Designing a Minibinder for Ribosomal Protein bL21

The target was bL21, a protein of the bacterial large ribosomal subunit: MYAIIETGGKQYRVQEGDVLILEKLPAAENDTVVFDRVLAVKQGDDFRIGTPVVEGARVTGHVLGHGRSRKIIVFKYRPKVNYRRKRGHRQPFTRVKIDRIEA

The starting design was a helical minibinder of 94 residues: NRKERKLRFLRKVLKEVRKVKREAKYYLKAGDEEARPSILEKIIKFQKKLWSGKAAEEQIKEVKEHLNTLEEAVTFLNNLERMIEAAIEGVEEQ

A model of the two together, with the target as the first chain:
């Protein structure tokens, strides 16, 4: 069984037990997260395509923790800037484990 | 090889879905809601290609009841595109 969910303007193919990396959520570790925008569900040989969402479907998970994306230090050959000391760009994220797909 | 035949089939349907989505978006931008029945007919054909039996019948019923505008048809085609893409990924991972 898998589902296509939409959250934060992005779509994810998920199965139970998957870990998603999402934009940081205002949630604590172990908090329950519910994804109610389910665009499609495949269950065995059956599936449903949302019009726009699959009614009665929901995906539930919990927060594993938060972090920031890997810091990347890029050394560039540009004479007029401090290439050796370039600050990385980091984005906050939340790790969510998918516990249950209900359809 | 069954895996390769399944991938070839899914990729062919995906290409056709993308073409119909482009058509539907063109008509939507033009405000031509009279094109909607033609788009729905094509969507129903996809359902018959992709599913069989009761599953096909149920999805066709949903399409007829809920896709009342071109905008809704475009949304459905986008959802269908995502589902086929996910199905291809699933077969490739086997």
């Amino acid at each position: 069984m898998y589902a296509i969910i939409e959250t934060g303007g992005k779509q994810y193919r998920v199965q139970e037990g998957d870990v998603l990396i999402l934009e940081k959520l205002p949630a604590a570790e172990n908090d329950t997260v519910v994804f109610d925008r389910v665009l499609a569900v495949k269950q065995g040989d059956d599936f449903r395509i949302g019009t726009p969402v699959v009614e009665g479907a929901r995906v539930t998970g919990h927060v594993l923790g938060h972090g920031r994306s890997r810091k990347i230090i890029v050394f560039k050959y540009r004479p007029k800037v401090n290439y050796r000391r370039k600050r990385g760009h980091r984005q906050p994220f939340t790790r969510v484990k998918i516990d249950r797909i209900e359809a | 090889n069954r895996k390769e035949r399944k991938l070839r089939f899914l990729r062919k349907v995906l290409k056709e879905v993308r073409k119909v989505k482009r058509e539907a978006k063109y008509y939507l931008k033009a405000g031509d809601e009279e094109a909607r029945p033609s788009i729905l007919e094509k969507i129903i054909k996809f359902q018959k290609k992709l599913w069989s039996g009761k599953a096909a019948e149920e999805q066709i019923k949903e399409v007829k009841e809920h896709l009342n505008t071109l905008e809704e048809a475009v949304t459905f085609l986008n959802n269908l595109e995502r589902m086929i893409e996910a199905a291809i990924e699933g077969v490739e991972e086997q």

The site on the target consisted mostly of strands, which contributed Y2, I4, R13, L39 to K42 and D46 to I49, while loops added D45 and G50 to P52. It mixed nonpolar and charged side chains. All structures and binding outcomes here were computed, and none was measured. Each variant was made from the best design up to that point, called the working design.

The first change was F76M, in the binder's fourth helix. What it did, basically, was reduce predicted binding. A rigid aromatic ring gave way to a slimmer, flexible side chain. Neither the starting design nor the variant could be placed reliably on the target, so no contact could account for the result. F76 stayed.

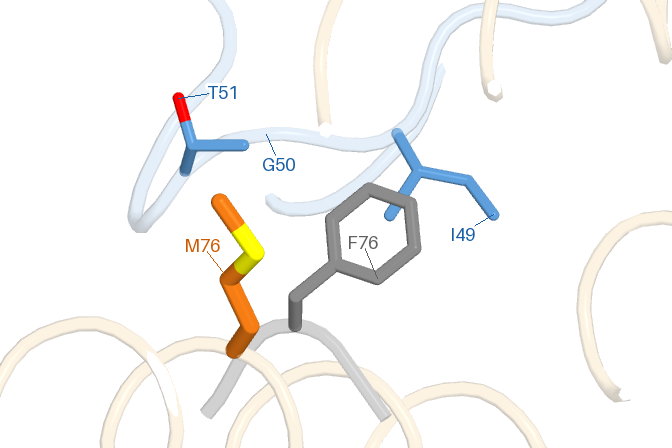
F76M is shown with target I49, G50 and T51, with the old side chain in gray, the new one in orange and the target's residues in blue. Each close-up shows one of several predicted models, with close polar atoms joined by dashes; only those that persist from model to model count as bonds in the text.

For the F76T variant, modelled binding to the target also deteriorated. Threonine is small, polar and branched near the backbone, a shape that helices tend to disfavor. Both replacements removed the ring, which suggested that it was useful, although the binder's placement was again too uncertain to say how.

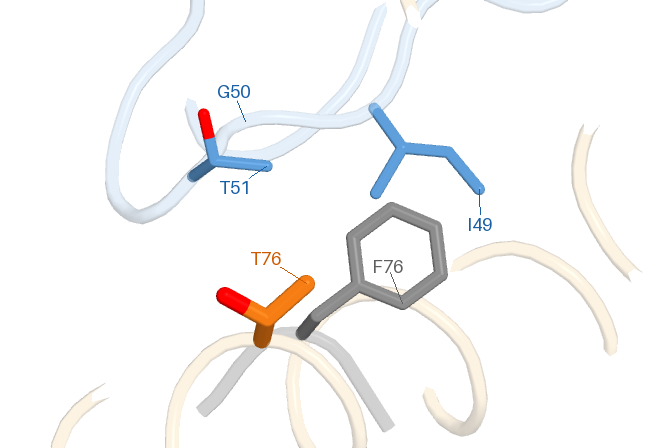
F76T is shown beside target I49, G50 and T51.

For M83W, farther along the same helix, the computed call was worse. Tryptophan put a broad, rigid double ring where a flexible chain had been. With no dependable model of the complex before or after, the cause remained open, and M83 was retained.

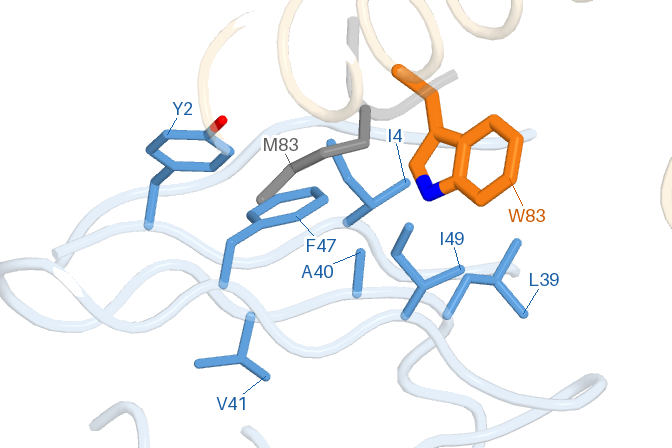
M83W appears among target Y2, I4, L39, A40, V41, F47 and I49.

In comparison to the working design, the binder carrying E93R showed a loss of predicted affinity. This change reversed a charge near the end of the fourth helix. Neither version had a trustworthy position on the target from which to read contacts, and the starting sequence remained the working design.

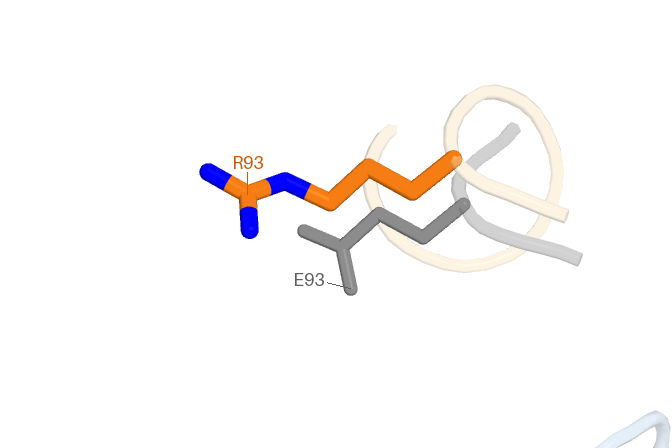
E93R is shown with the old binder overlaid on the new pose and no target residue near enough to draw.

In terms of predicted binding, G90E made the binder superior to the working design. With glycine at this fourth-helix position, the complex had been ill defined. With glutamate, the binder took up a credible position in which E90 rested against target Y2. Glutamate favors a helix more than glycine does and offers a side chain to lay against the ring, so either effect may have helped. G90E was carried forward.

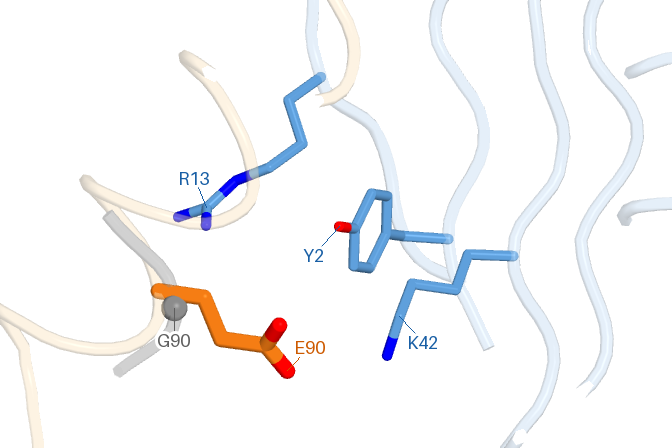
G90E is shown with target Y2, R13 and K42.

What M83Q did was sharply reduce predicted binding. In the new working design, binder M83 nestled against target Y2, A40, V41, K42 and I49, whereas the glutamine variant could no longer be placed with confidence. Glutamine is about as long as methionine but ends in a polar amide, which was probably costly to bury in these largely nonpolar surroundings. The change was dropped.

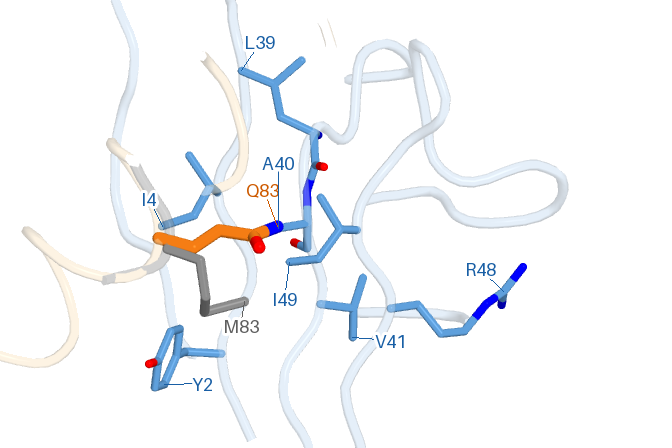
The M83Q variant is overlaid on the earlier design's pose, with target Y2, I4, L39, A40, V41, R48 and I49.

For the W51L variant, altered in the loop after the binder's second helix, expected binding improved greatly. Tryptophan had lain against target F47, and leucine kept that contact while also reaching target D46. Binder L50 and L80 now met target F47 as well. The smaller side chain may have let the binder close around the aromatic ring, an example of how removing bulk can improve packing. W51L joined G90E in the working design.

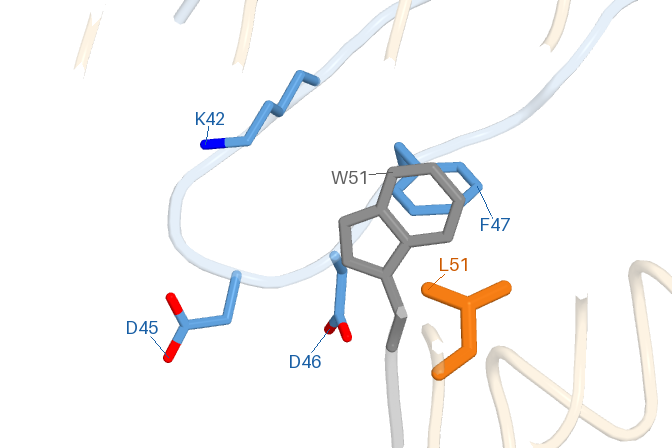
W51L appears beside target K42, D45, D46 and F47.

On E62F, in the third helix, the prediction's call was far worse. Glutamate had only grazed target R48, I49 and T51, and phenylalanine merely brushed I49 and T51. The larger differences lay elsewhere. Binder Q59 lost both its packing with target I49 and its hydrogen bond to that residue's backbone, and binder H66 left target T51, which binder T75 now touched. The bulky ring, or the loss of a negative charge near target R48, may have unseated the helix. E62 was kept.

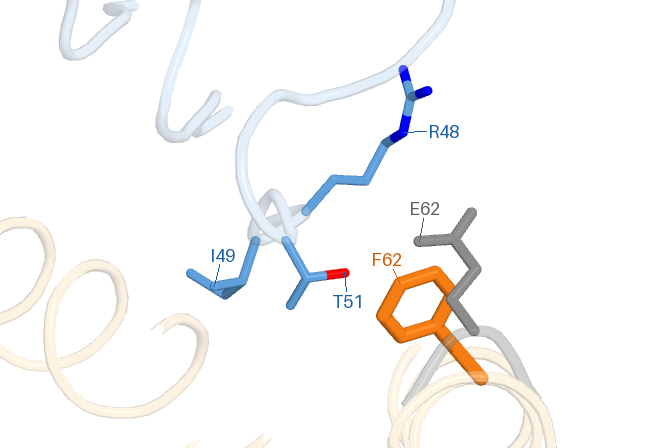
E62F is shown with target R48, I49 and T51.

Compared with the working design, the binder carrying A86Y showed essentially no change in predicted affinity. Alanine, in the fourth helix, had touched target R13, and tyrosine extended to target Y2 and I4 too. Binder S52 gained hydrogen bonds to target D46, and binder M83 exchanged target V41 for I4. However, binder N79 lost its hydrogen bonds to the target backbone at G50 and P52. Gains and losses plausibly cancelled, and A86 stayed.

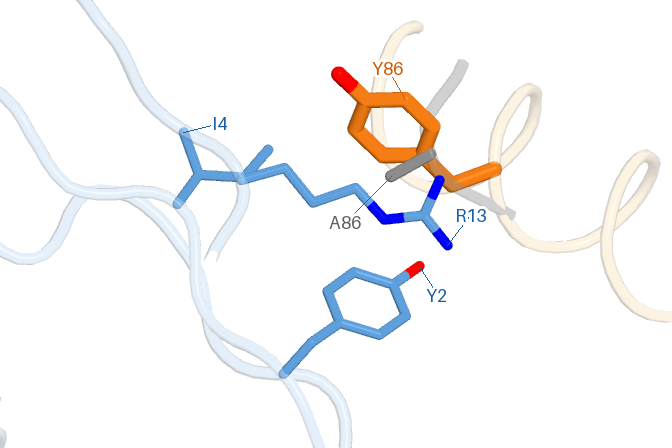
A86Y is drawn next to target Y2, I4 and R13.

As far as modelled binding went, M83V made the binder inferior to the working design. Methionine at this stage contacted target A40, V41, K42, F47 and I49, but valine reached only F47 and I49. Valine is nonpolar too, so hydrophobicity alone apparently did not suffice, and the position also seemed to need reach. Methionine was retained.

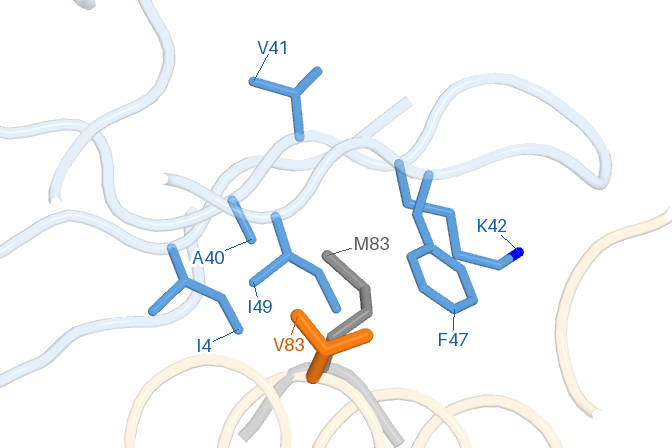
M83V appears among target I4, A40, V41, K42, F47 and I49.

What T75L did, in essence, was leave predicted binding as it was. Threonine, in the fourth helix, had sat against target P52, which leucine only skimmed. Binder S52 again picked up hydrogen bonds to target D46. The position seemed to tolerate either side chain, and the working design kept T75.

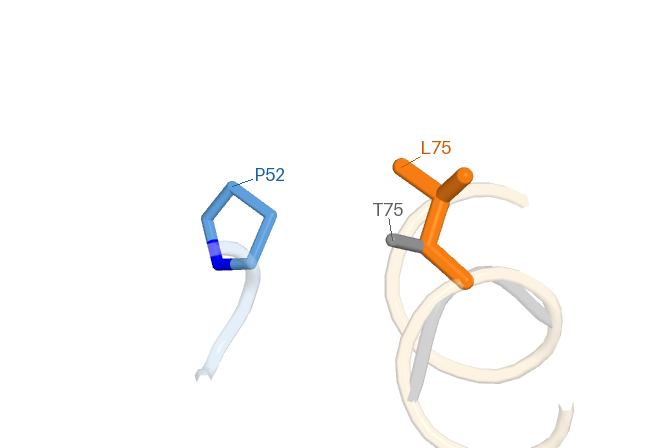
T75L is shown beside target P52.

For the Q59M variant, computed binding deteriorated. Glutamine, in the third helix, had lain along target R48 and I49 and made a hydrogen bond to the I49 backbone. Methionine preserved the packing but had no amide to make that bond, which was the likely cause of the loss. New hydrogen bonds from binder S52 to target D46 did not make up the difference, and the change was set aside.

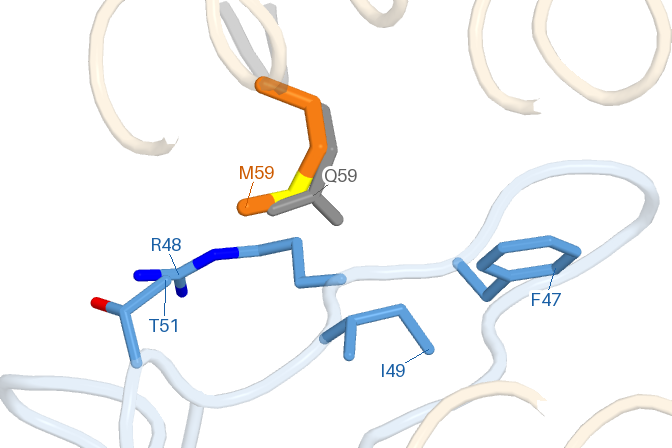
Q59M is shown with target F47, R48, I49 and T51.

For E57R, also in the third helix, the predicted call was no real difference. Neither glutamate nor arginine made lasting contact with the target, which probably explained why even a charge reversal mattered so little. E57 remained.

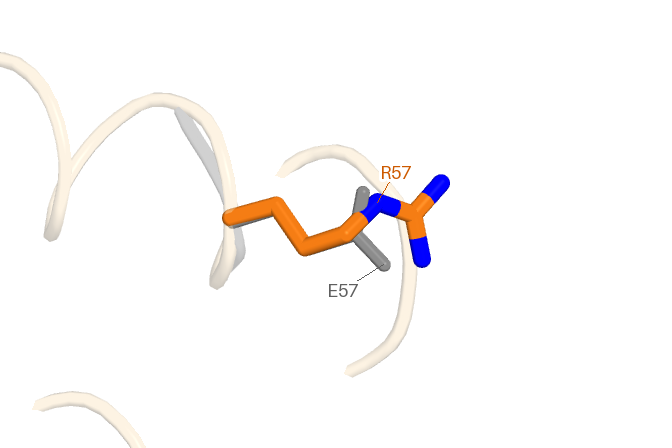
E57R is shown without target residues, since none lay close enough to draw.

Relative to the working design, the binder carrying Q59S showed a loss of expected affinity. Serine kept neither glutamine's packing against target R48 and I49 nor its hydrogen bond to the I49 backbone, although binder N79 gained a contact with target L39. Methionine had offered length without a polar tip, and serine a polar tip without length. Together they suggested that the position needed both, and Q59 stayed.

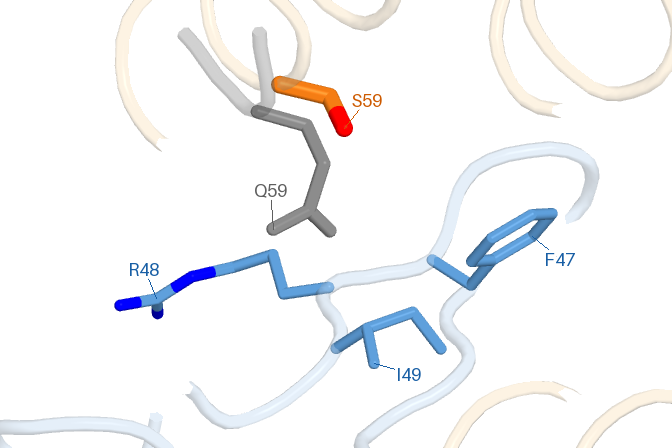
Q59S appears next to target F47, R48 and I49.

In terms of predicted binding, L67K made the binder far inferior to the working design. Leucine, in the loop after the third helix, had leaned on target T51, and with lysine the complex no longer had a reliable arrangement. A charge may have been poorly tolerated in that contact, or may have disturbed the binder's own packing. L67 was retained.

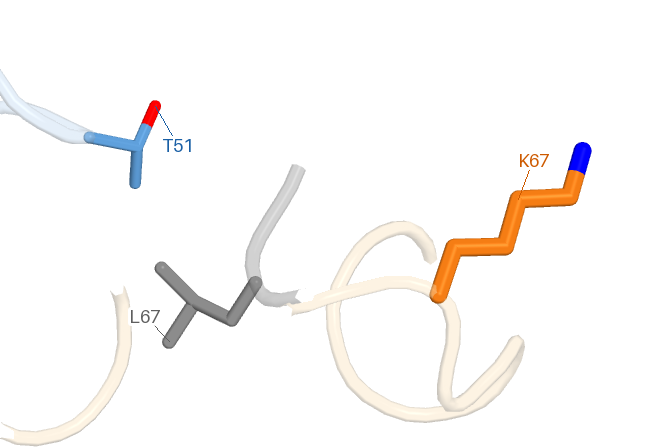
The L67K variant is overlaid on the earlier design's pose, beside target T51.

What A87M did, basically, was boost predicted binding. Alanine, one helical turn beyond binder M83, had scarcely reached target K42. Methionine settled against both K42 and F47 of the target. Its long nonpolar side chain probably filled space beside the ring and the hydrocarbon part of the lysine. A87M was carried forward with W51L and G90E.

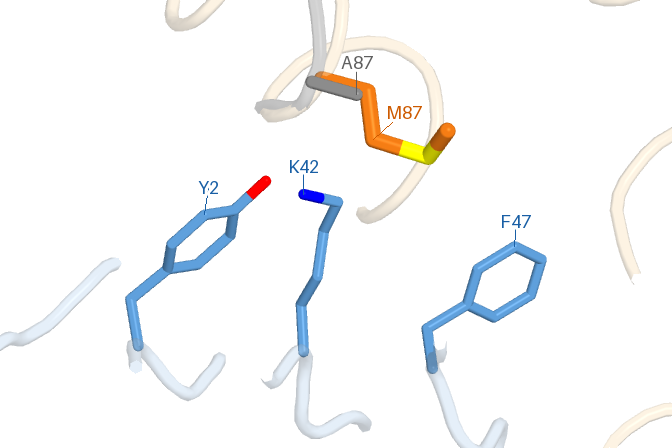
A87M is shown with target Y2, K42 and F47.

For the M83Y variant, modelled binding deteriorated severely. Binder M83 by now contacted target Y2, I4, A40, V41, K42, F47 and I49, and tyrosine kept all of these except V41. Its neighbors suffered more: binder L80 lost target F47, and binder M87 lost target K42 and F47. The rigid ring may have propped the helix away from the target while remaining in contact itself. The change was rejected.

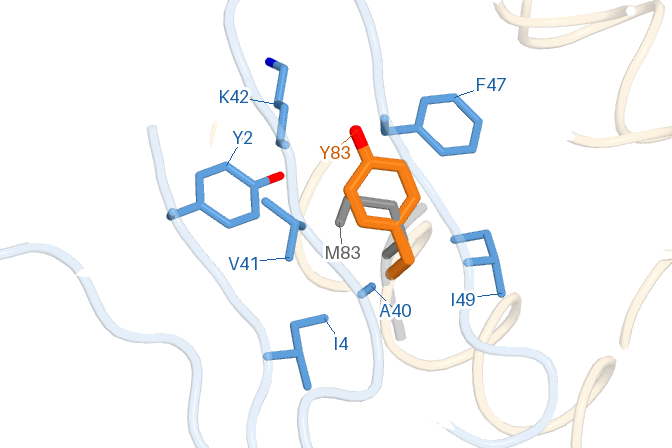
M83Y appears among target Y2, I4, A40, V41, K42, F47 and I49.

M83W was then tried again, on the current working design, and the computed call was far worse. Of methionine's target partners, tryptophan retained only A40, F47 and I49. Binder L51 also parted from target D46, binder Q59 from target R48, and binder L80 from target F47. Such scattered losses suggested that an oversized side chain had shifted the whole interface, and M83 stayed.

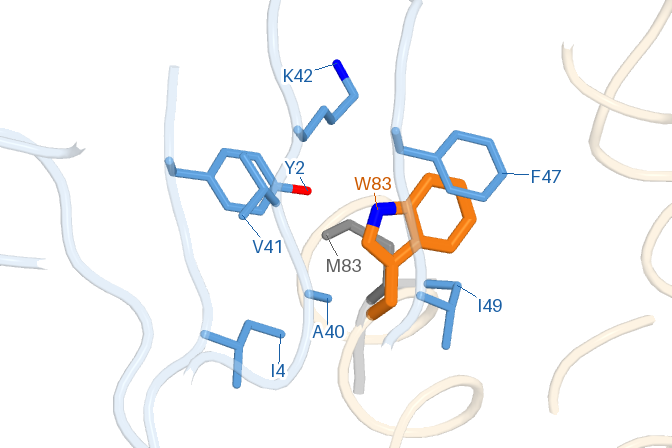
M83W is shown with target Y2, I4, A40, V41, K42, F47 and I49.

The best design overall carried W51L, A87M and G90E. It ranked far above the start in predicted binding and had a confidently modelled interface. Its sequence was: NRKERKLRFLRKVLKEVRKVKREAKYYLKAGDEEARPSILEKIIKFQKKLLSGKAAEEQIKEVKEHLNTLEEAVTFLNNLERMIEAMIEEVEEQ

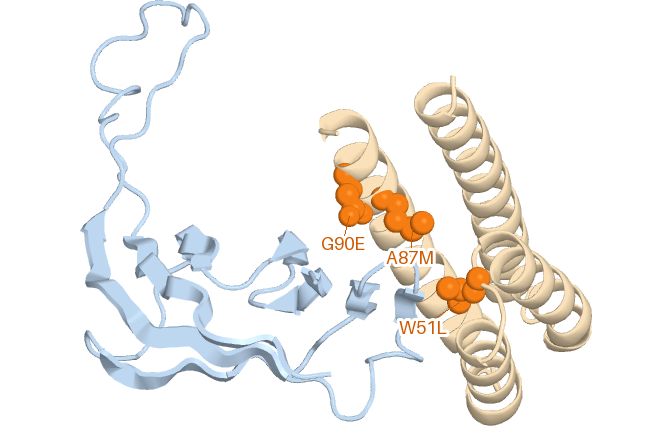
The whole final complex is shown with the target in pale blue, the binder in pale orange and the side chains that differ from the start as orange spheres.

For this target, the predictions favored a closely fitted nonpolar center over target F47 and I49. Binder L50, L51, L80, M83 and M87 gathered around F47, while binder F76, L80 and M83 covered I49. Position 83 appeared to need a long, flexible, nonpolar side chain, since methionine outranked shorter, polar and aromatic replacements. Leucine was preferred to tryptophan at position 51, and methionine to alanine at 87.

Around that center, the predictions favored polar side chains able to reach their partners. Binder Q59 hydrogen-bonded to the target backbone at I49, and binder N79, which was never varied, did so at G50 and P52. Binder H66 and the nonpolar L67 met target T51. In the final model, binder glutamates formed salt bridges with the target's basic residues: E62 with R48, E89 and E93 with R13, and E90 with K42. E90 also hydrogen-bonded to target Y2. In the binder, the predictions argued against bulky rings at 51, 62 and 83, lysine at 67, and giving up the amide at 59. Removing the ring at 76 and reversing the charge at 93 were also disfavored, though both were tested only while the binder's placement was uncertain.